A lone arginine stands among the many hydrophobic residues of a mostly helical site on the target, a DUF7344 domain-containing protein from Halobacteriales.

Target sequence: MSDDEFNQGRQQETPVVSDGGTSLPTRIFGALAHQRRRCVLYYLRDHEQASIDDLASHLTVFEQDIPRNEMTPEAIKQVKTTLVQIHLPKLDDYGLIDYDRRSETVCCTYAPDLLDDALDIAATIDNYP

The starting design is a 63-residue minibinder with no reliably predicted position on the target.

Starting sequence: DEAIERIRKFEESLERLEELFERYRAEHGLSREELDRDFAYVRKEYFGPRSFIKLIKEARRAR

Predicted starting complex, target first:
């Protein structure tokens, strides 16, 4: 019984994402597939550059819809952790942001019309101001 | 009432997003098969297979 070519070594469920192998609509769709990634992109349209702490605070306020003075540091830290470990690396791999891990900052230097149009539509879905 | 209106806006926005991507595909000469393959692969991994579709289906039944 040797049926190991697809049962071993290829248990990666992460899609292959690269500039040369993934079209712009596909990269945008992948970015918009998670509310936190959408909110990062909304924020960067209004704030060309941001610290990770600014992003985490903004997303936490938006997600919980409660006053910032009632936020706990633990709630913000949880959002920040997922940004650092998951969402910012994915957006950077898609080429939609520049994520500088050393300075803990993010900026958006690439804003194609398709992305801007898609964000306008998605913002109505999220009721983003 | 507010829930129904929000679901209606969600459906309308999803249709507009699909139209936007189809227009881009047509303008740039991408085949429908190529675009659908790319979307299916990424959607399965990142979008969550049912978050938008499940919301729409539940809203239609609750109507």
């Amino acid at each position: 019984m040797s049926d190991d070519e697809f049962n071993q070594g290829r248990q990666q469920e992460t899609p292959v994402v690269s500039d040369g192998g993934t079209s712009l609509p596909t990269r945008i769709f992948g970015a918009l597939a998670h509310q936190r990634r959408r909110c990062v992109l909304y924020y960067l349209r209004d704030h060309e550059q941001a610290s990770i702490d600014d992003l985490a605070s903004h997303l936490t306020v938006f997600e919980q819809d409660i006053p910032r003075n009632e936020m706990t540091p633990e709630a913000i830290k949880q959002v920040k952790t997922t940004l650092v470990q998951i969402h910012l690396p994915k957006l950077d791999d898609y080429g939609l942001i520049d994520y500088d891990r050393r300075s803990e900052t993010v900026c958006c230097t690439y804003a194609p019309d398709l992305l801007d149009d898609a964000l306008d539509i998605a913002a109505t879905i999220d009721n983003y101001p | 009432d507010e829930a129904i209106e929000r679901i209606r806006k969600f459906e309308e926005s999803l249709e507009r997003l699909e139209e936007l991507f189809e227009r881009y595909r047509a303008e740039h000469g991408l085949s429908r098969e190529e675009l659908d393959r790319d979307f299916a692969y990424v959607r399965k991994e990142y979008f969550g297979p049912r978050s938008f579709i499940k919301l729409i289906k539940e809203a239609r039944r609750a109507r």

All structures and outcomes here come from computation, not from an assay.

## Candidate 1: positions 27 and 30

The variant with leucine in place of Glu27 and valine in place of Leu30 shows poorer predicted binding than the start. These replacements lie in helix 1 and the following loop. Neither design docks convincingly, so contacts offer no explanation, and the start remains the current lead.

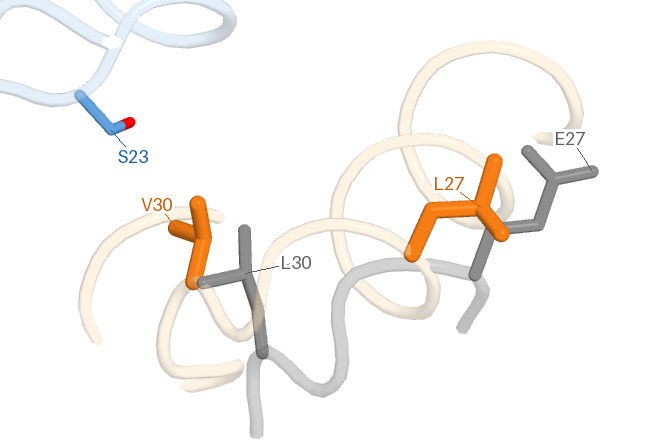
Leucine in place of Glu27 and valine in place of Leu30, with target Ser23; old side chains are gray, new ones orange and target residues blue. Here and below, any dashes link polar atoms that lie close in one sampled model; the text follows the consensus of the predictions, so the two can differ.

## Candidate 2: position 13

With asparagine in place of Ser13, the complex is predicted to form about as readily. The new helix 1 side chain rests against target Ile121 and Ile125, but brings no clear advantage and is not kept.

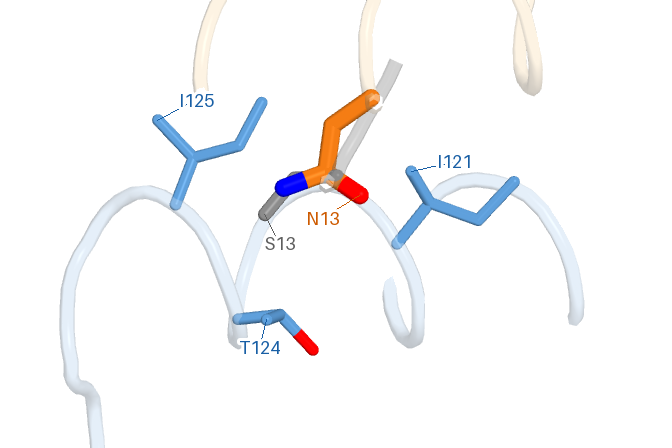
Asparagine in place of Ser13, with target Ile121, Thr124 and Ile125.

## Candidate 3: positions 34 and 41

The binding prediction for glutamine in place of Glu34 and proline in place of Tyr41 is a large gain. Gln34 only grazes target Thr26, and Pro41 target Ala33, which hardly explains it. Proline may reshape helix 2, where both sit, but neither replacement can be credited alone. This becomes the current lead.

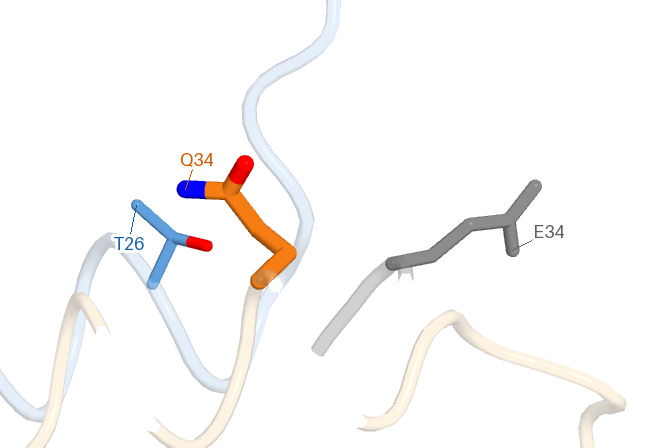
Glutamine in place of Glu34, with target Thr26.

## Candidate 4: position 9

The variant with arginine in place of Lys9 shows essentially unchanged predicted binding. Lysine brushes target Asn127 from helix 1, while arginine finds no lasting partner, suggesting a peripheral position. Lysine stays.

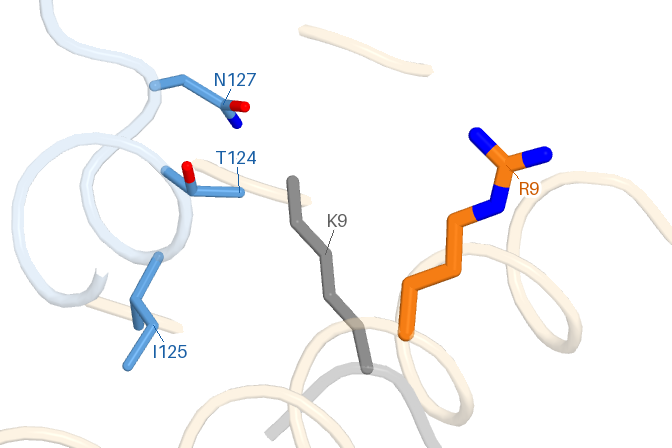
Arginine in place of Lys9, with target Thr124, Ile125 and Asn127.

## Candidate 5: position 38

With tyrosine in place of Asp38, the modelled complex forms far less readily. The helix 2 aspartate hydrogen-bonds to target Thr26 and lies against it and Phe29, whereas the variant cannot be placed reliably. A bulky ring probably fits poorly here, and aspartate stays.

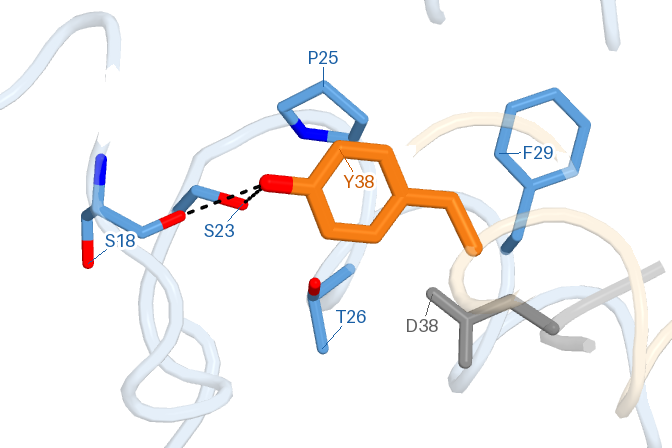
Tyrosine in place of Asp38, with target Pro25, Thr26 and Phe29.

## Candidate 6: positions 10 and 45

The binding prediction for tryptophan in place of Phe10 and glutamine in place of Glu45 is a large loss. In the current lead, Phe10 of helix 1 meets target Ile125. Glu45 of helix 2 lies against target Ala33 and His34, hydrogen-bonds to the Gln35 backbone and forms a salt bridge with Arg38. The variant has no dependable docked position and is dropped. Lost charge, added bulk or both could be responsible.

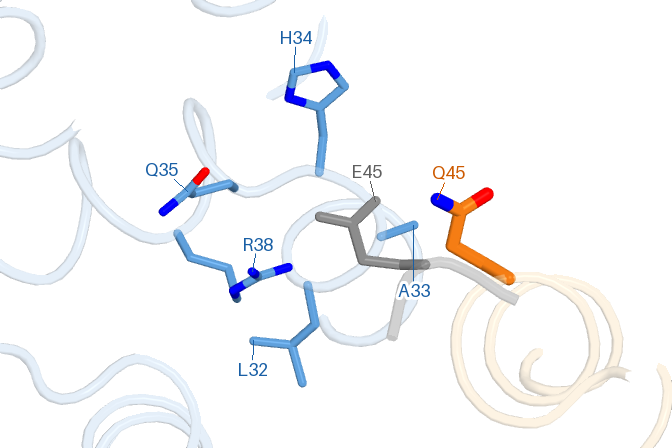
Glutamine in place of Glu45, overlaid on the earlier pose, with target Ala33, His34, Gln35 and Arg38.

## Candidate 7: position 42

The variant with threonine in place of Val42 shows far poorer predicted binding. Valine, on helix 2, nestles against target Phe29 and Leu32; with threonine, the binder's placement becomes uncertain. The two are similar in shape, so the likely cost is putting a hydroxyl against a nonpolar surface. Valine stays.

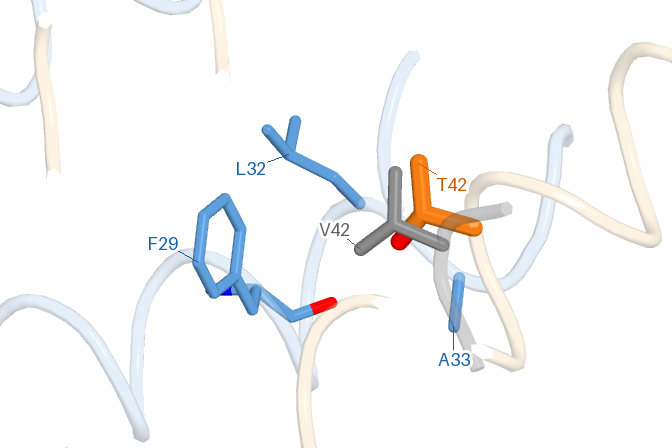
Threonine in place of Val42, with target Phe29, Leu32 and Ala33.

## Candidate 8: position 46

With phenylalanine in place of Tyr46, the complex is predicted to form more readily. This helix 2 ring gives up a hydrogen bond to target Arg38 but still lies against Arg38 and Ile125. That bond may not have repaid the cost of stripping water from the hydroxyl. The replacement is carried forward.

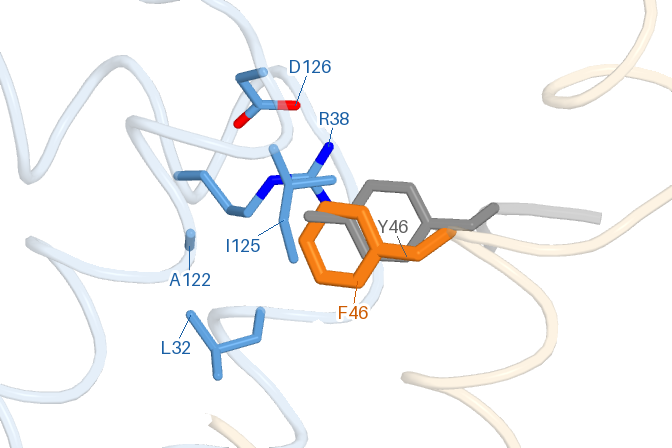
Phenylalanine in place of Tyr46, with target Arg38, Ala122 and Ile125.

## Candidate 9: position 49

The binding prediction for threonine in place of Pro49 is a gain. The loop proline has no persistent target contact, while threonine just reaches target Arg38, and binder Leu35 leaves target Pro25. These contacts explain little, though a freer loop may help. Thr49 joins the current lead.

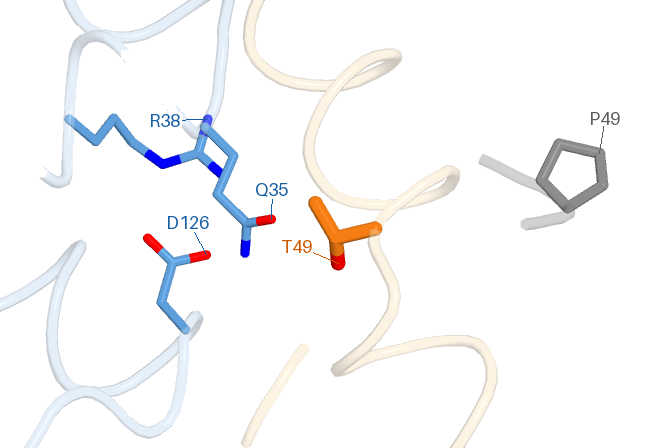
Threonine in place of Pro49, the old binder overlaid on the new pose, with target Gln35, Arg38 and Asp126.

## Candidate 10: position 25

The variant with alanine in place of Arg25 shows poorer predicted binding. Neither side chain steadily engages the target from this helix 1 position, so contacts leave the loss unexplained. Arginine stays.

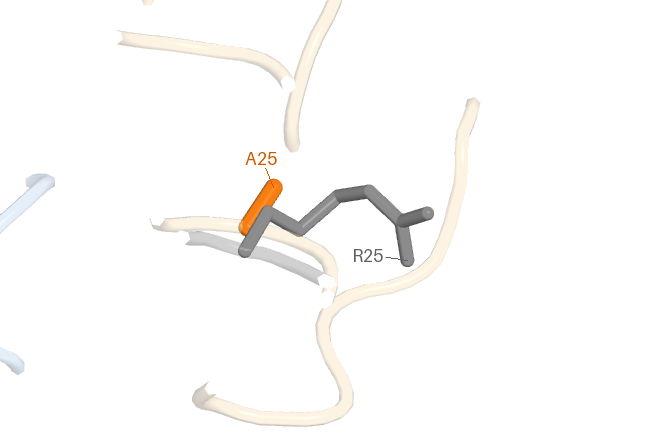
Alanine in place of Arg25, with no target residue near enough to draw.

## Candidate 11: position 45

With isoleucine in place of Glu45, the modelled complex forms far less readily. Isoleucine touches only target Ala33, forfeiting the His34 contact, the Gln35 hydrogen bond and the Arg38 salt bridge. Binder Asp38 also loses its packing against target Thr26. Isoleucine apparently offers nothing to offset these losses and is discarded.

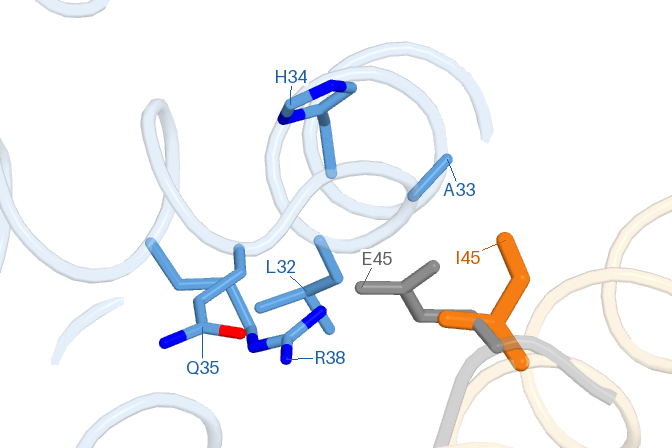
Isoleucine in place of Glu45, with target Ala33, His34, Gln35 and Arg38.

## Candidate 12: positions 38 and 39

The binding prediction for asparagine in place of Asp38 and leucine in place of Phe39 is a large loss. Both helix 2 positions still meet target Phe29, and the hydrogen bond to Thr26 survives. However, position 38 no longer packs against that threonine, and binder Leu30 leaves target Pro25. The missing charge or the missing ring may matter, and neither replacement is kept.

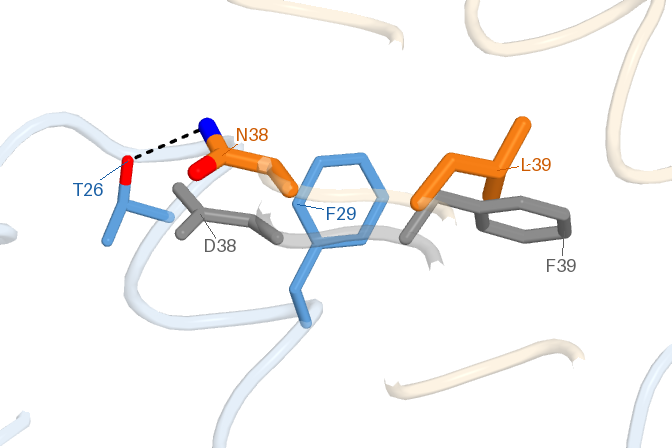
Asparagine in place of Asp38 and leucine in place of Phe39, with target Thr26 and Phe29.

## Candidate 13: positions 10 and 50

The variant with tryptophan in place of Phe10 and asparagine in place of Arg50 shows poorer predicted binding. Tryptophan preserves the contact with target Ile125, but Asn50, in helix 3, loses arginine's hydrogen bond to the target Glu63 backbone. Shorter reach is a plausible cause, although tryptophan's bulk cannot be excluded. Both are dropped.

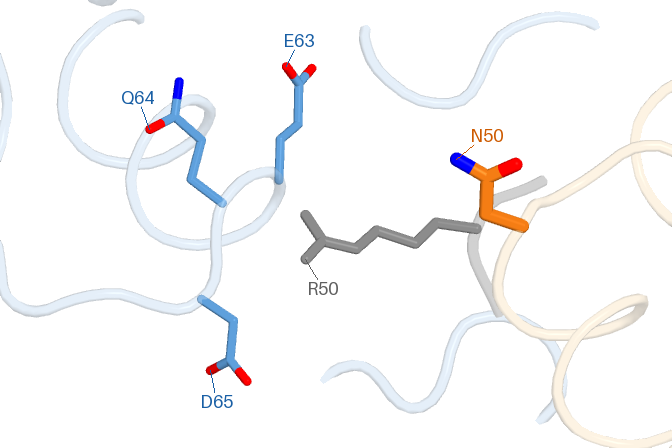
Asparagine in place of Arg50, with target Glu63, Gln64 and Asp65.

## Candidate 14: positions 16 and 46

With glutamine in place of Arg16 and glycine in place of Phe46, the complex is predicted to form far less readily. Position 16, in helix 1, still meets target Ile121. Glycine offers only a backbone hydrogen bond to target Arg38, while binder Phe47 takes over the lost ring's contacts with target Arg38, Ala122 and Ile125. Binder Glu45 parts from target Ala33, His34 and Gln35. Glycine may loosen helix 2, though its effect is not isolated. The current lead stands.

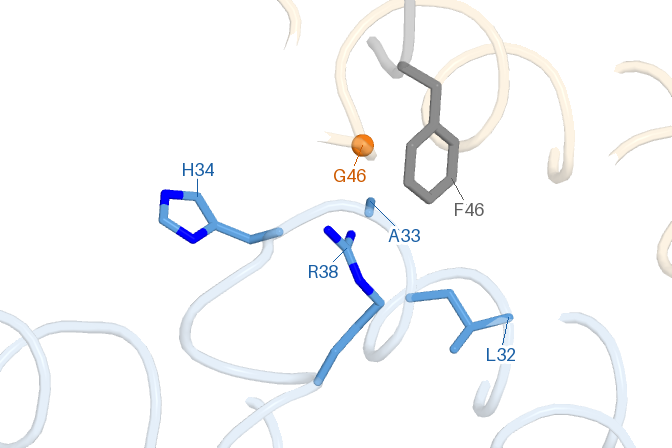
Glycine in place of Phe46, the old binder overlaid on the new pose, with target Ala33, His34 and Arg38.

## Candidate 15: position 45

The binding prediction for tryptophan in place of Glu45 is no appreciable change. Tryptophan trades glutamate's polar bonds for packing against target Arg38, Ala122 and Ile125, displacing binder Phe46 from Arg38 and Ala122. Binder Val42 leaves target Leu32, while binder Leu35 regains target Pro25 and binder Ser51 hydrogen-bonds to target Asn127. Unlike isoleucine, the broad ring seems to compensate for what is lost. Glutamate stays.

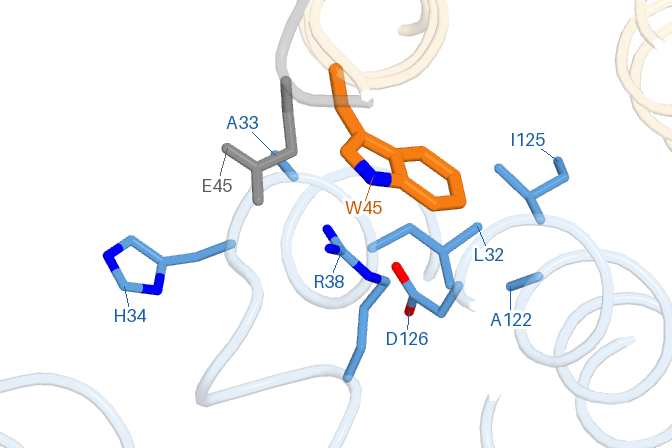
Tryptophan in place of Glu45, with target Arg38, Ala122 and Ile125.

## Candidate 16: position 51

The variant with tyrosine in place of Ser51 shows better predicted binding. Serine only skims target Ile125 and Asn127 from helix 3, whereas tyrosine settles against Asn127, and binder Leu20 gains contact with target Ile121. The larger side chain probably extends the buried surface. This becomes the current lead.

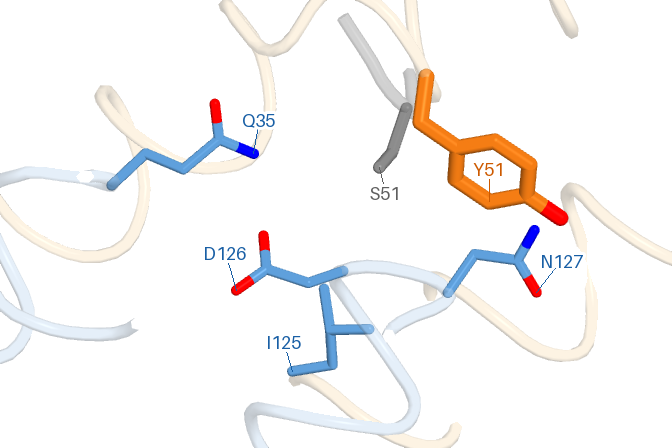
Tyrosine in place of Ser51, with target Ile125 and Asn127.

## Candidate 17: positions 13 and 52

With asparagine in place of Ser13 and tyrosine in place of Phe52, the modelled complex forms about as readily. Position 13 still meets target Ile125, and neither ring at position 52, in helix 3, holds a target contact. Binder Phe21 gains packing against target Leu32 as binder Asp38 loses it against target Thr26, perhaps an even trade. Neither replacement is kept.

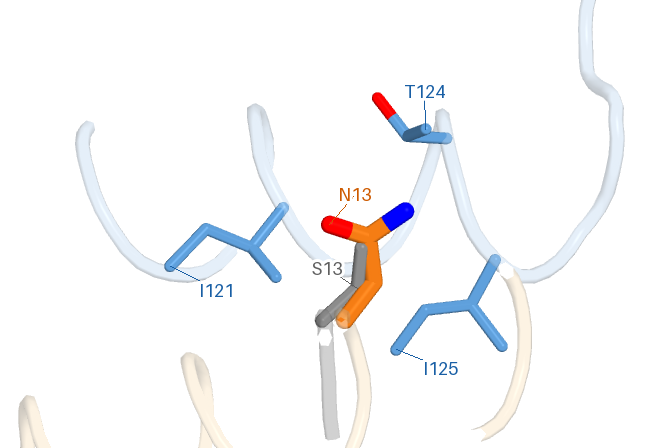
Asparagine in place of Ser13, with target Ile121, Thr124 and Ile125.

## Candidate 18: positions 14 and 39

The binding prediction for threonine in place of Leu14 and histidine in place of Phe39 is a large loss. Position 14, in helix 1, loses target Ile125, while histidine keeps target Phe29, adds Pro25 and hydrogen-bonds to Thr26. The binder shifts, bringing helix 1 into new contacts with target Thr124 and Phe29, but its Leu17, Leu35 and Asp38 lose interactions with target Leu32, Phe29 and Thr26, respectively. The new contacts apparently cannot replace the old fit, and the pair is discarded.

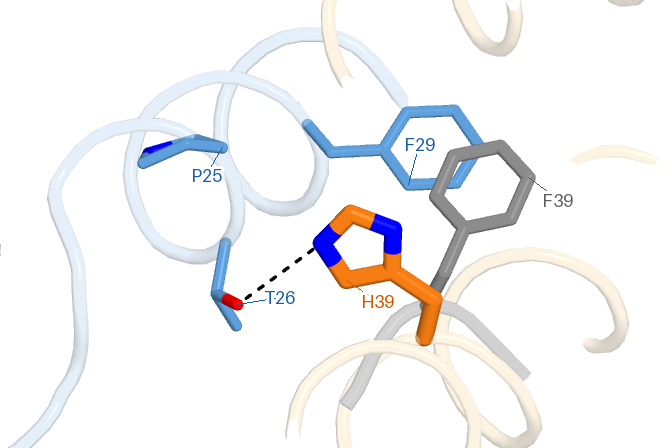
Histidine in place of Phe39, the old binder overlaid on the new pose, with target Pro25, Thr26 and Phe29.

## What the target wants

The best design is candidate 16, which carries Gln34, Pro41, Phe46, Thr49 and Tyr51. It has a confidently modelled interface and is predicted to bind far better than the start.

Final sequence: DEAIERIRKFEESLERLEELFERYRAEHGLSREQLDRDFAPVRKEFFGTRYFIKLIKEARRAR

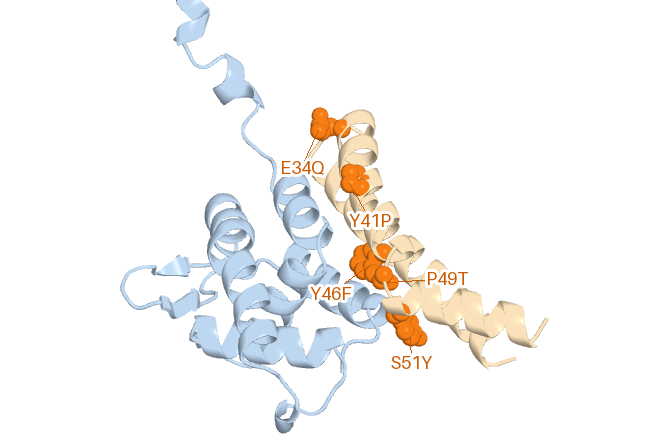
The final complex, with the target pale blue, the binder pale orange and side chains that differ from the start as orange spheres.

The predictions favor a broad hydrophobic face. On binder helix 1, Phe10 and Leu14 cover target Ile125, while Leu17, Leu20 and Phe21 gather around target Ala118. On helix 2, Phe39 and a nonpolar Val42 cover target Phe29, and phenylalanine is preferred to tyrosine at position 46, beside target Arg38.

Around that face, they favor a short aspartate at binder position 38 for target Thr26, tyrosine at 51 for target Asn127, and glutamate at 45 for target Arg38, with tryptophan a comparable alternative there. They also favor Arg25, Thr49 and the Gln34 and Pro41 pair in the binder, despite little or no target contact. The clearest things to avoid are a hydroxyl at 42, a bulky ring at 38 and isoleucine at 45. Removing the rings at 39 or 46, enlarging Phe10, making Leu14 polar or shortening Arg50 also looks unfavorable, though that evidence comes only from paired replacements.